Interviewer: The target is the RCK C-terminal domain of the putative transport protein YidE from Escherichia coli O8: DTSLSTKGTDLRVERVVVTNENVLGKRIRDLHFKERYDVVISRLNRAGVELVASGDISLQFGDILNLVGRPSAIDAVANVLGN

The starting nanobody, numbered sequentially along its chain, is: EVQLVESGGGLVQPGGSLTLSCAASGFSVSTSIMAWYRQAPGKKRELVAGILPSGKTLYMDSVKGRFTISRDNAKNSVYLQMNSLRAEDTAVYYCAAVVLEGEPEFYWGQGTLVTVSS

In silico complex, binder last:
């Protein structure tokens, strides 16, 4: 059995929109996406303005997030955000 | 070109009703996230109501039971029915869209003023 690691070659960037009521008003750091999913929010668009994501930003409805991570992990985070 | 044009604002007495309309062009409301926001004098712009492509709706707590967002795909329009209006509902109301065709992009309308006063 020969399993080969593809770490670093399976990362994607995907834009996902925040629509889930359960995450509105929570700070990015408090959602623990990096710890739980190894997914990083690199940028967000809020009301047409591109911002650098920081852990202190609280999510709002309609925020568009750039997620970086493995495809399956991005899908999991997208479901939390409102998919 | 994406455009959102609000109408229907005006002066209304407390307890009254008003319907806001948002005519969209350049994209389909049926496949987009549509929302109403409002901004009262001296306050931050805040979400009032949203409607997802699935038809699922959400509302801020202070308007639940009084406001209804709806969508007419044939007219490519979104509405906000406002009942039991209160002075604190006085604000400029903005239609907004997150257009999901291609990369998600956020758009604002120009706003329509609602004044609730005796």
């Amino acid at each position: 059995d020969t399993s080969l690691s593809t770490k670093g070659t399976d990362l994607r960037v995907e834009r996902v929109v925040v629509t889930n009521e359960n995450v509105l008003g929570k700070r990015i750091r408090d959602l623990h996406f990096k710890e739980r999913y190894d997914v990083v929010i690199s940028r967000l668009n809020r009301a047409g303005v591109e911002l650098v994501a920081s852990g202190d930003i609280s999510l709002q409805f309609g925020d568009i997030l750039n997620l970086v991570g493995r495809p399956s992990a991005i899908d999991a985070v997208a479901n939390v955000l409102g998919n | 070109e994406v455009q959102l044009v609000e109408s229907g604002g005006g002066l209304v007495q407390p307890g009254g009703s008003l319907t806001l309309s948002c005519a969209a062009s350049g994209f389909s409301v049926s496949t987009s996230i549509m929302a109403w926001y409002r901004q009262a004098p001296g306050k931050k712009r805040e979400l009032v109501a949203g409607i997802l492509p699935s038809g699922k709706t959400l509302y801020m707590d202070s308007v639940k039971g009084r406001f209804t967002i709806s969508r007419d795909n044939a007219k490519n329009s979104v509405y906000l029915q406002m009942n039991s209006l209160r002075a604190e509902d006085t604000a400029v109301y903005y239609c907004a869209a997150v257009v999901l065709e291609g990369e998600p992009e956020f758009y604002w309308g120009q706003g329509t003023l609602v004044t609730v006063s005796s």

Designer: Every structure and binding outcome here comes from computation rather than experiment.

Interviewer: Is the binder's L52F mutant a weaker or stronger partner for the target?

Designer: Far weaker, the prediction says. L52 in CDR2 rests against the target's T19 and F61, and with phenylalanine there, no reliable binding arrangement emerges. The ring is probably too bulky for that spot.

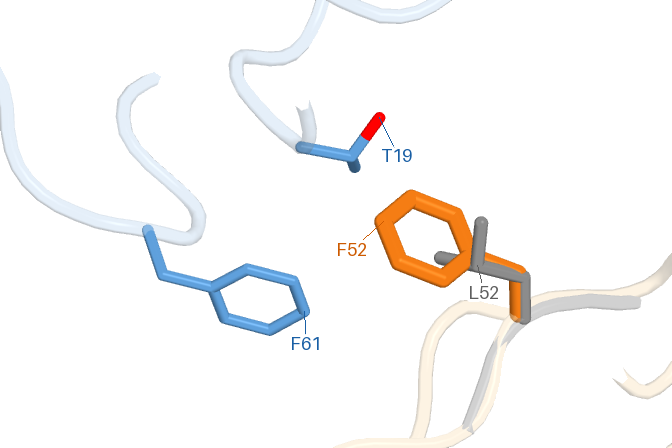
L52F is overlaid on the parent's pose beside target T19 and F61, with the old side chain gray, the new one orange and target residues blue. Here and below, any dashes link polar atoms that lie close in one sampled model; the text counts only contacts that most of the models share.

Interviewer: Before I put T31D with E103D on the order sheet, does the pair hurt binding?

Designer: No, it's predicted to be essentially neutral. Position 31 in CDR1 has no lasting target contact either way. In CDR3, either acid at 103 lies against target R15, and the binder's P104 gains a backbone hydrogen bond to that arginine without evident benefit. Neither substitution is kept.

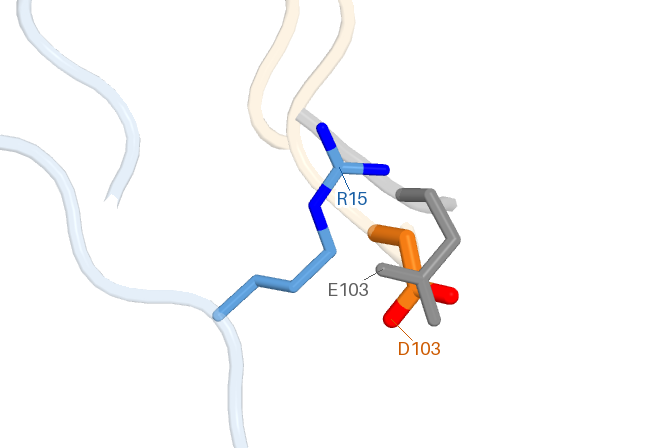
E103D is shown with target R15.

Interviewer: Could S28T cost the binder some of its grip?

Designer: No, the modelled grip stays as before. Neither serine nor threonine at this CDR1 position steadily touches the target, so the parent stands.

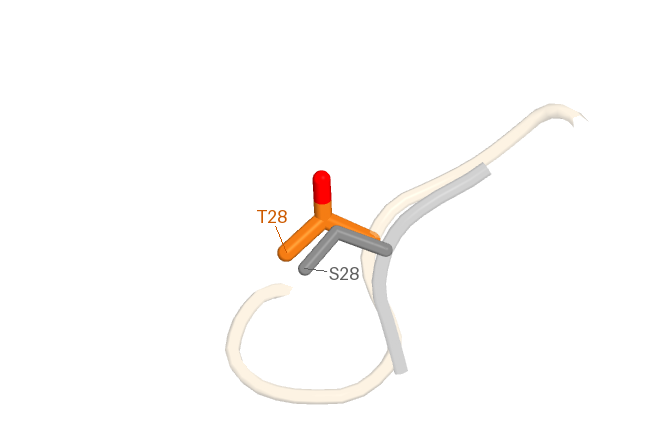
S28T is shown, with no target residue close enough to draw.

Interviewer: If V98W were made, would you call the result a stronger or weaker binder?

Designer: Much stronger, by prediction, and it becomes the parent. Valine at this CDR3 position touches target V17 and I64. Tryptophan keeps both, reaches F61 and G62, and hydrogen-bonds to the G62 backbone, although the binder's I33 loses target T19. The indole probably suits this patch by covering hydrophobic surface while offering a hydrogen bond donor.

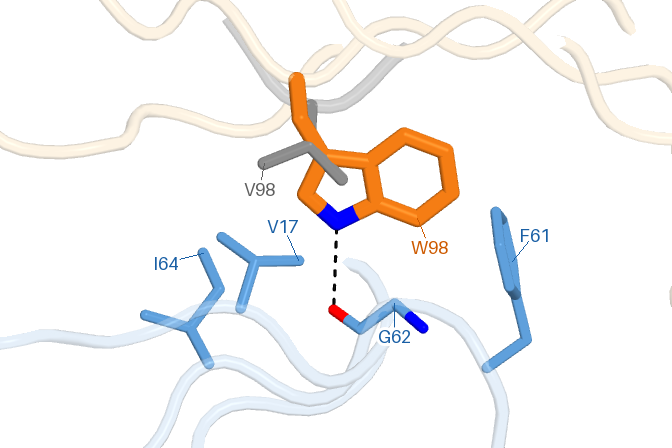
V98W is shown among target V17, F61, G62 and I64.

Interviewer: Does W98Q make a weaker or stronger partner?

Designer: Far weaker in the model, so tryptophan stays. Its packing and its bond to target G62 give way to a complex with no dependable pose. Glutamine can also donate a hydrogen bond, which suggests that a donor is insufficient without the broad nonpolar ring.

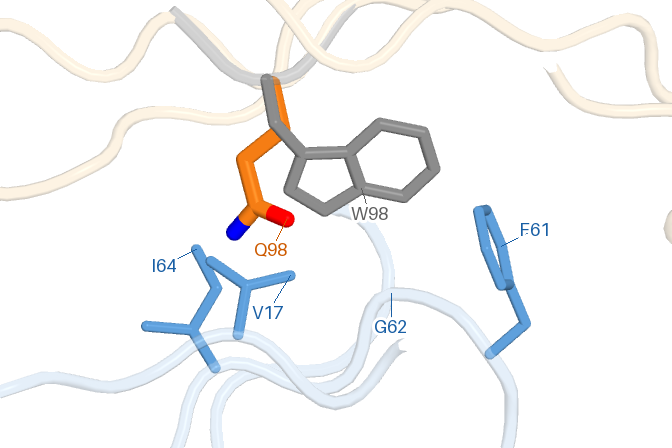
W98Q is overlaid on the parent's pose with target V17, F61, G62 and I64.

Interviewer: Before I order I33N, does it hurt binding?

Designer: Yes, predicted binding suffers badly, and the mutant is dropped. I33 in CDR1 sits against target V17 and F61, whereas the asparagine mutant cannot be placed with confidence. A polar amide is probably a poor match for those hydrophobic neighbours.

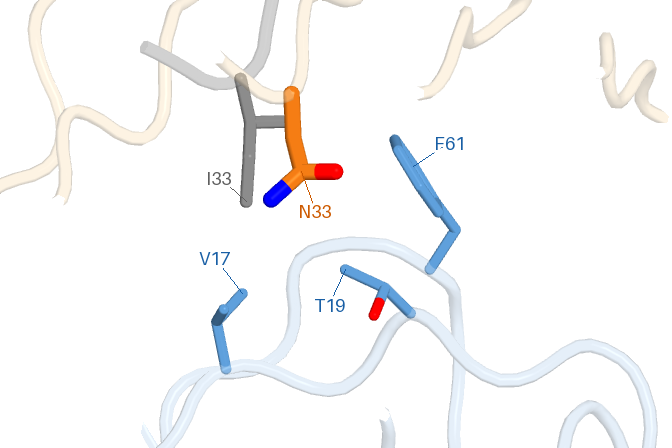
I33N is shown with target V17, T19 and F61.

Interviewer: Could L52V with P104V cost some grip?

Designer: No, the computed grip tightens, and both carry forward. V52 keeps target T19 but gives up F61, while the binder's I33 regains T19. In CDR3, V104 holds target V17 and I64 as proline does, and trades packing against R15 for a backbone hydrogen bond to it. Valine may fit well alongside that target strand, but neither substitution can take the credit alone.

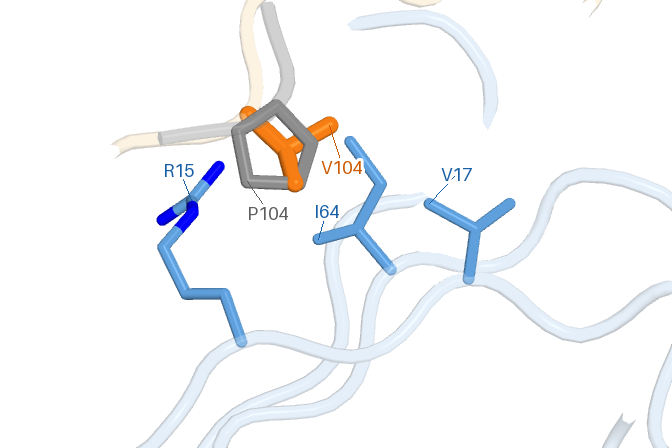
P104V is shown with target R15, V17 and I64.

Interviewer: With E103D alone on this parent, would you call the binder stronger or weaker?

Designer: Neither; it's predicted to be comparable. E103 only grazes target R15, while aspartate forms a salt bridge with it. The cost of taking water away from the charges may offset their attraction. E103 stays.

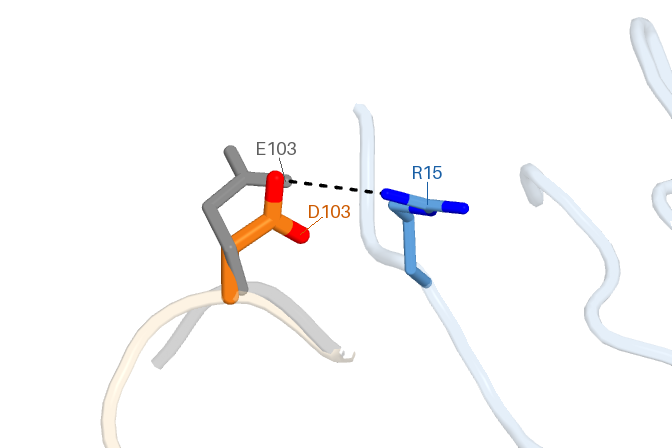
E103D is shown beside target R15.

Interviewer: Is the G50H mutant a weaker or stronger partner?

Designer: Much weaker, as modelled. G50 in CDR2 just brushes target F61, and histidine presses against it. The binder's V104 picks up packing with target R15 but loses V17, and its I33 and V52 both lose target T19. The added bulk seems to push neighbouring contacts apart, so glycine stays.

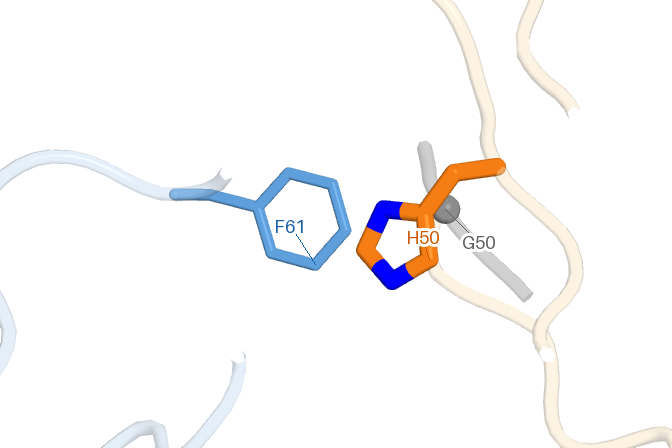
G50H is shown with target F61.

Interviewer: Before G50V goes on the order sheet, does it hurt binding?

Designer: Yes, computed binding suffers greatly, and the parent stands. Valine also meets target F61 more fully than glycine does. Binder F106 gains target G48, and binder W108 bonds to the backbone of target A47, but I33 loses target V17 and T19, and V52 loses T19. With two quite different side chains failing, F61 probably needs the room that glycine leaves.

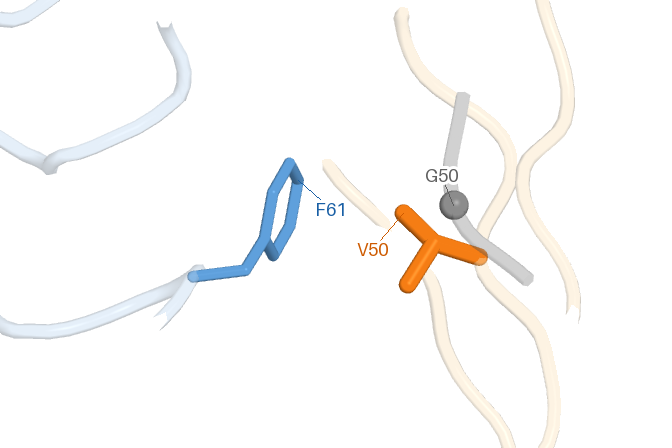
G50V is shown with target F61.

Interviewer: Could W98I with V104P loosen the grip?

Designer: Yes, the predicted grip loosens, so neither is kept. Isoleucine retains target V17 and G62 but loses F61, I64 and the hydrogen bond to G62. Proline lies against target R15, V17 and I64 without valine's backbone bond. Binder V52 gains target F61 and W108 bonds to target A47, apparently too little to compensate. Either substitution could be responsible.

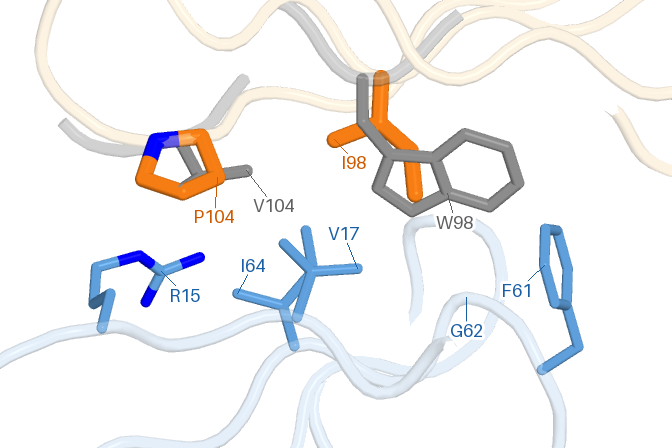
W98I and V104P are shown with target R15, V17, F61, G62 and I64.

Interviewer: If V104W and F106I were made, would the binder be stronger or weaker?

Designer: Weaker, by prediction, and both are set aside. W104 covers target R15, V17 and I64 but lacks the backbone bond to R15. Nearby in CDR3, I106 keeps phenylalanine's contact with target A47 and adds I64. The lost bond or the altered shapes may matter, though the two effects can't be separated.

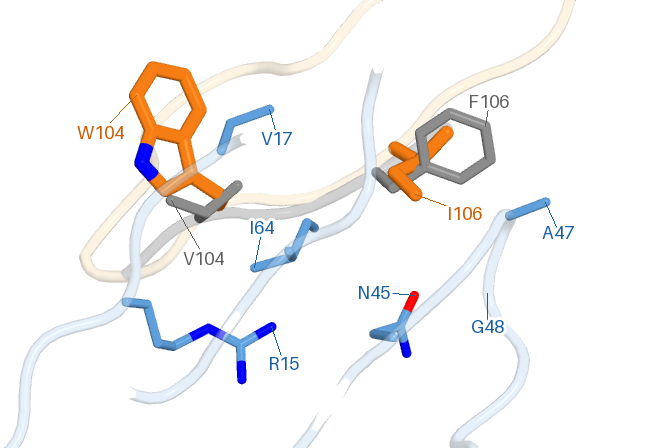
V104W and F106I are shown with target R15, V17, N45, A47, G48 and I64.

Interviewer: Is the L58H mutant a weaker or stronger partner?

Designer: Stronger, it appears from the model, and it's the new parent. Leucine at this CDR2 position touches target E21 and F61. Histidine keeps both, adds L24 and hydrogen-bonds to E21. Binder V52 also gains target F61, and F106 gains target G48. A polar ring plausibly suits a place where an acid borders hydrophobic surface.

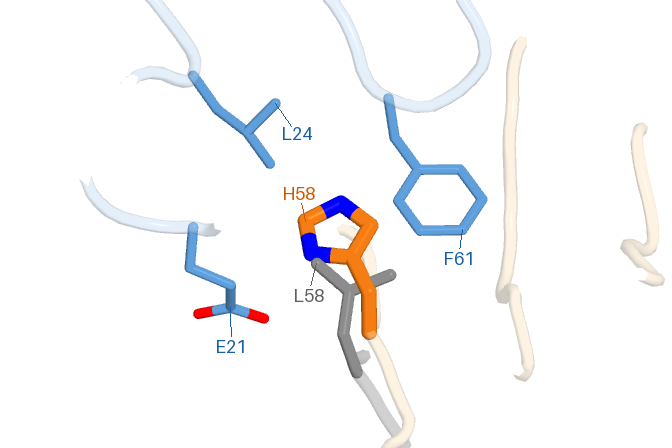
L58H is shown with target E21, L24 and F61.

Interviewer: Before I order V52L with V104P, does that hurt binding?

Designer: Yes, binding is expected to suffer, so both valines stay. The two positions keep their contacts, including the backbone bond to target R15, so those explain little. Elsewhere, binder E103 gains target R15, while I33 loses target T19 and F106 loses target G48, perhaps reflecting a shift in fit.

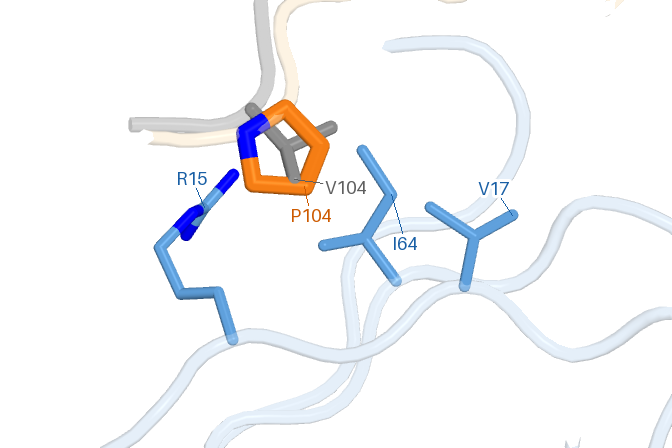
V104P is shown with target R15, V17 and I64.

Interviewer: Could H58L with V104P cost the binder some grip?

Designer: Yes, the modelled grip loosens, and the parent stands. Leucine still touches target E21 but loses the hydrogen bond, along with L24 and F61. Proline keeps valine's packing without the backbone bond to target R15, and binder F106 loses target G48. Both substitutions may contribute.

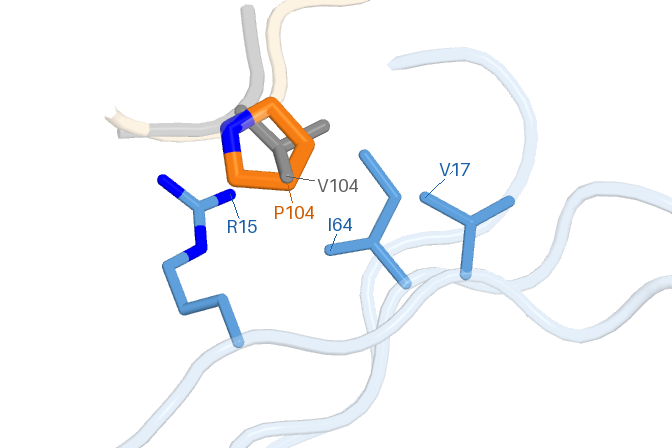
V104P is shown beside target R15, V17 and I64.

Interviewer: Would you call a Y59K mutant stronger or weaker?

Designer: Neither; predicted binding is comparable. Neither tyrosine nor lysine at this CDR2 position makes a persistent target contact, and Y59 stays.

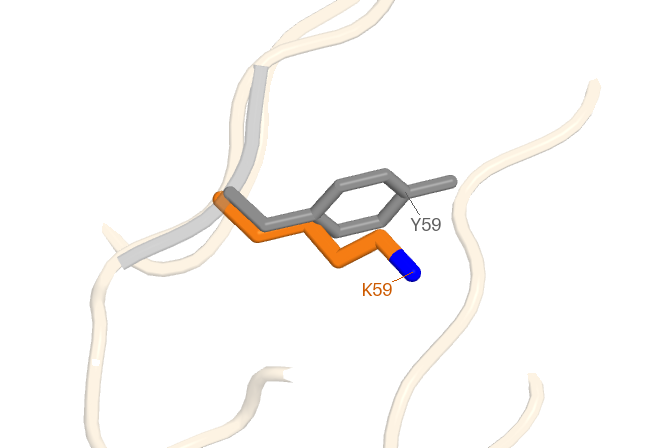
Y59K is shown, with no target residue near enough to draw.

Interviewer: Does I33V make a weaker or stronger partner?

Designer: Apparently neither, as computed. Valine loses target V17 but holds T19 and F61. Set beside the asparagine result, this suggests that hydrophobic character matters more here than exact length. The parent keeps isoleucine.

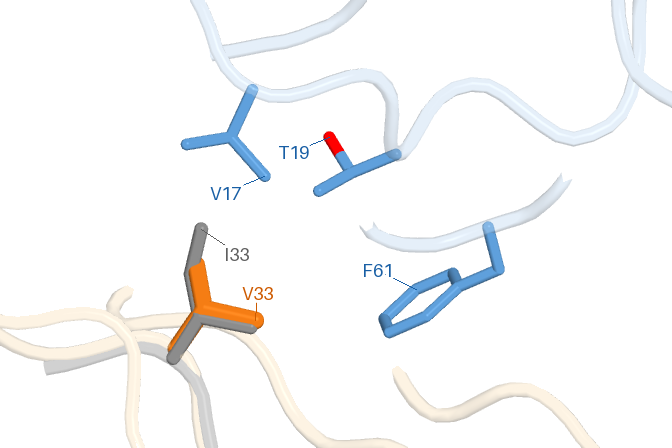
I33V is shown with target V17, T19 and F61.

Interviewer: Before I put F106Y on the order sheet, does it hurt binding?

Designer: No, it's essentially neutral in the prediction. Phenylalanine touches target A47 and G48. Tyrosine lies against N45, R46, A47 and I64, and hydrogen-bonds to the backbones of N45, A47 and G62, while binder E105 gains a salt bridge to target R15. However, H58 loses its bond to target E21, and V104 loses target V17. Gains and losses may cancel, and F106 stays.

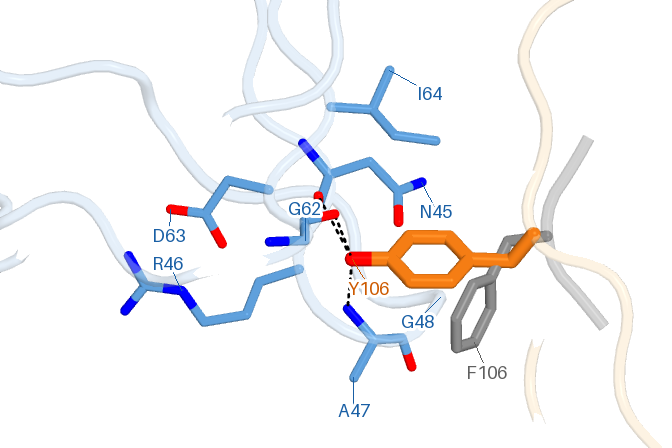
F106Y is shown with target N45, R46, A47, G48, G62, D63 and I64.

Interviewer: Could S54H cost any grip?

Designer: No, the expected grip is about the same. Neither residue at this CDR2 position engages the target consistently, and serine stays.

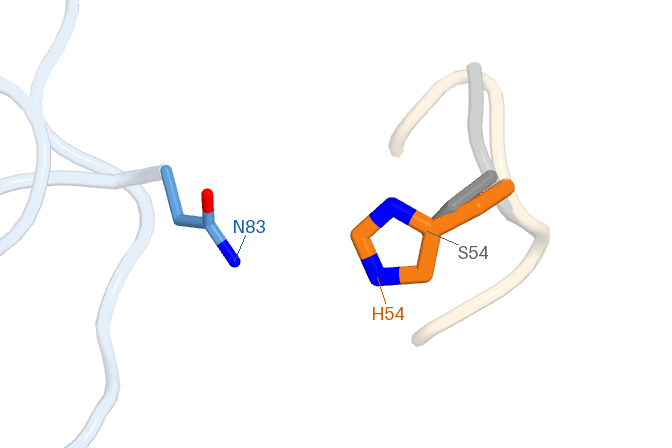
S54H is shown with target N83.

Interviewer: Which design comes out best overall?

Designer: The one carrying L52V, L58H, V98W and P104V. It is predicted to bind far better than the starting nanobody, with a confidently modelled interface. Its sequence is: EVQLVESGGGLVQPGGSLTLSCAASGFSVSTSIMAWYRQAPGKKRELVAGIVPSGKTHYMDSVKGRFTISRDNAKNSVYLQMNSLRAEDTAVYYCAAWVLEGEVEFYWGQGTLVTVSS

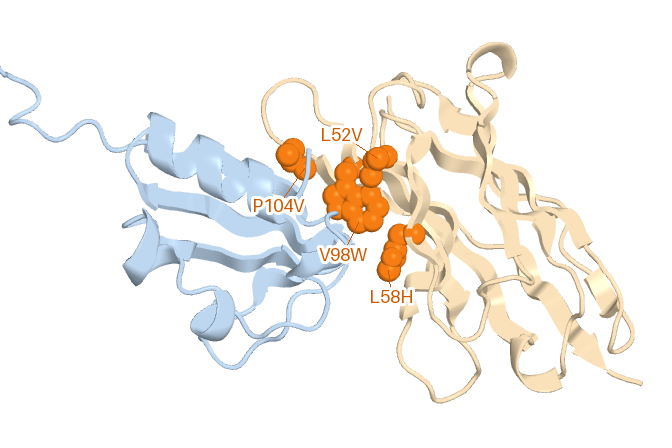
The final complex is shown with the target pale blue, the binder pale orange and the side chains that differ from the start as orange spheres.

Interviewer: So what does this target want from a binder?

Designer: The predictions favor closely fitted hydrophobic cover over the target's V17, F61 and I64, supported by hydrogen bonds. The clearest gain is tryptophan at binder position 98, combining a broad ring with a bond to the backbone of target G62. Histidine at 58 helps where target E21 meets L24 and F61. Valines at 52 and 104 are favored as a pair, the first against target T19 and F61, the second along R15, V17 and I64.

On the binder, position 33 does well with isoleucine or valine, and 106 with phenylalanine or tyrosine. Framework residues L47 and W108 touch target F61 and A47 respectively, though no mutant tests them.

The predictions argue against replacing the binder's G50 with something larger, putting phenylalanine at 52, or placing polar amides at 33 or 98. Substitutions away from the interface change little, and an added salt bridge or hydrogen bond does not by itself promise better predicted binding.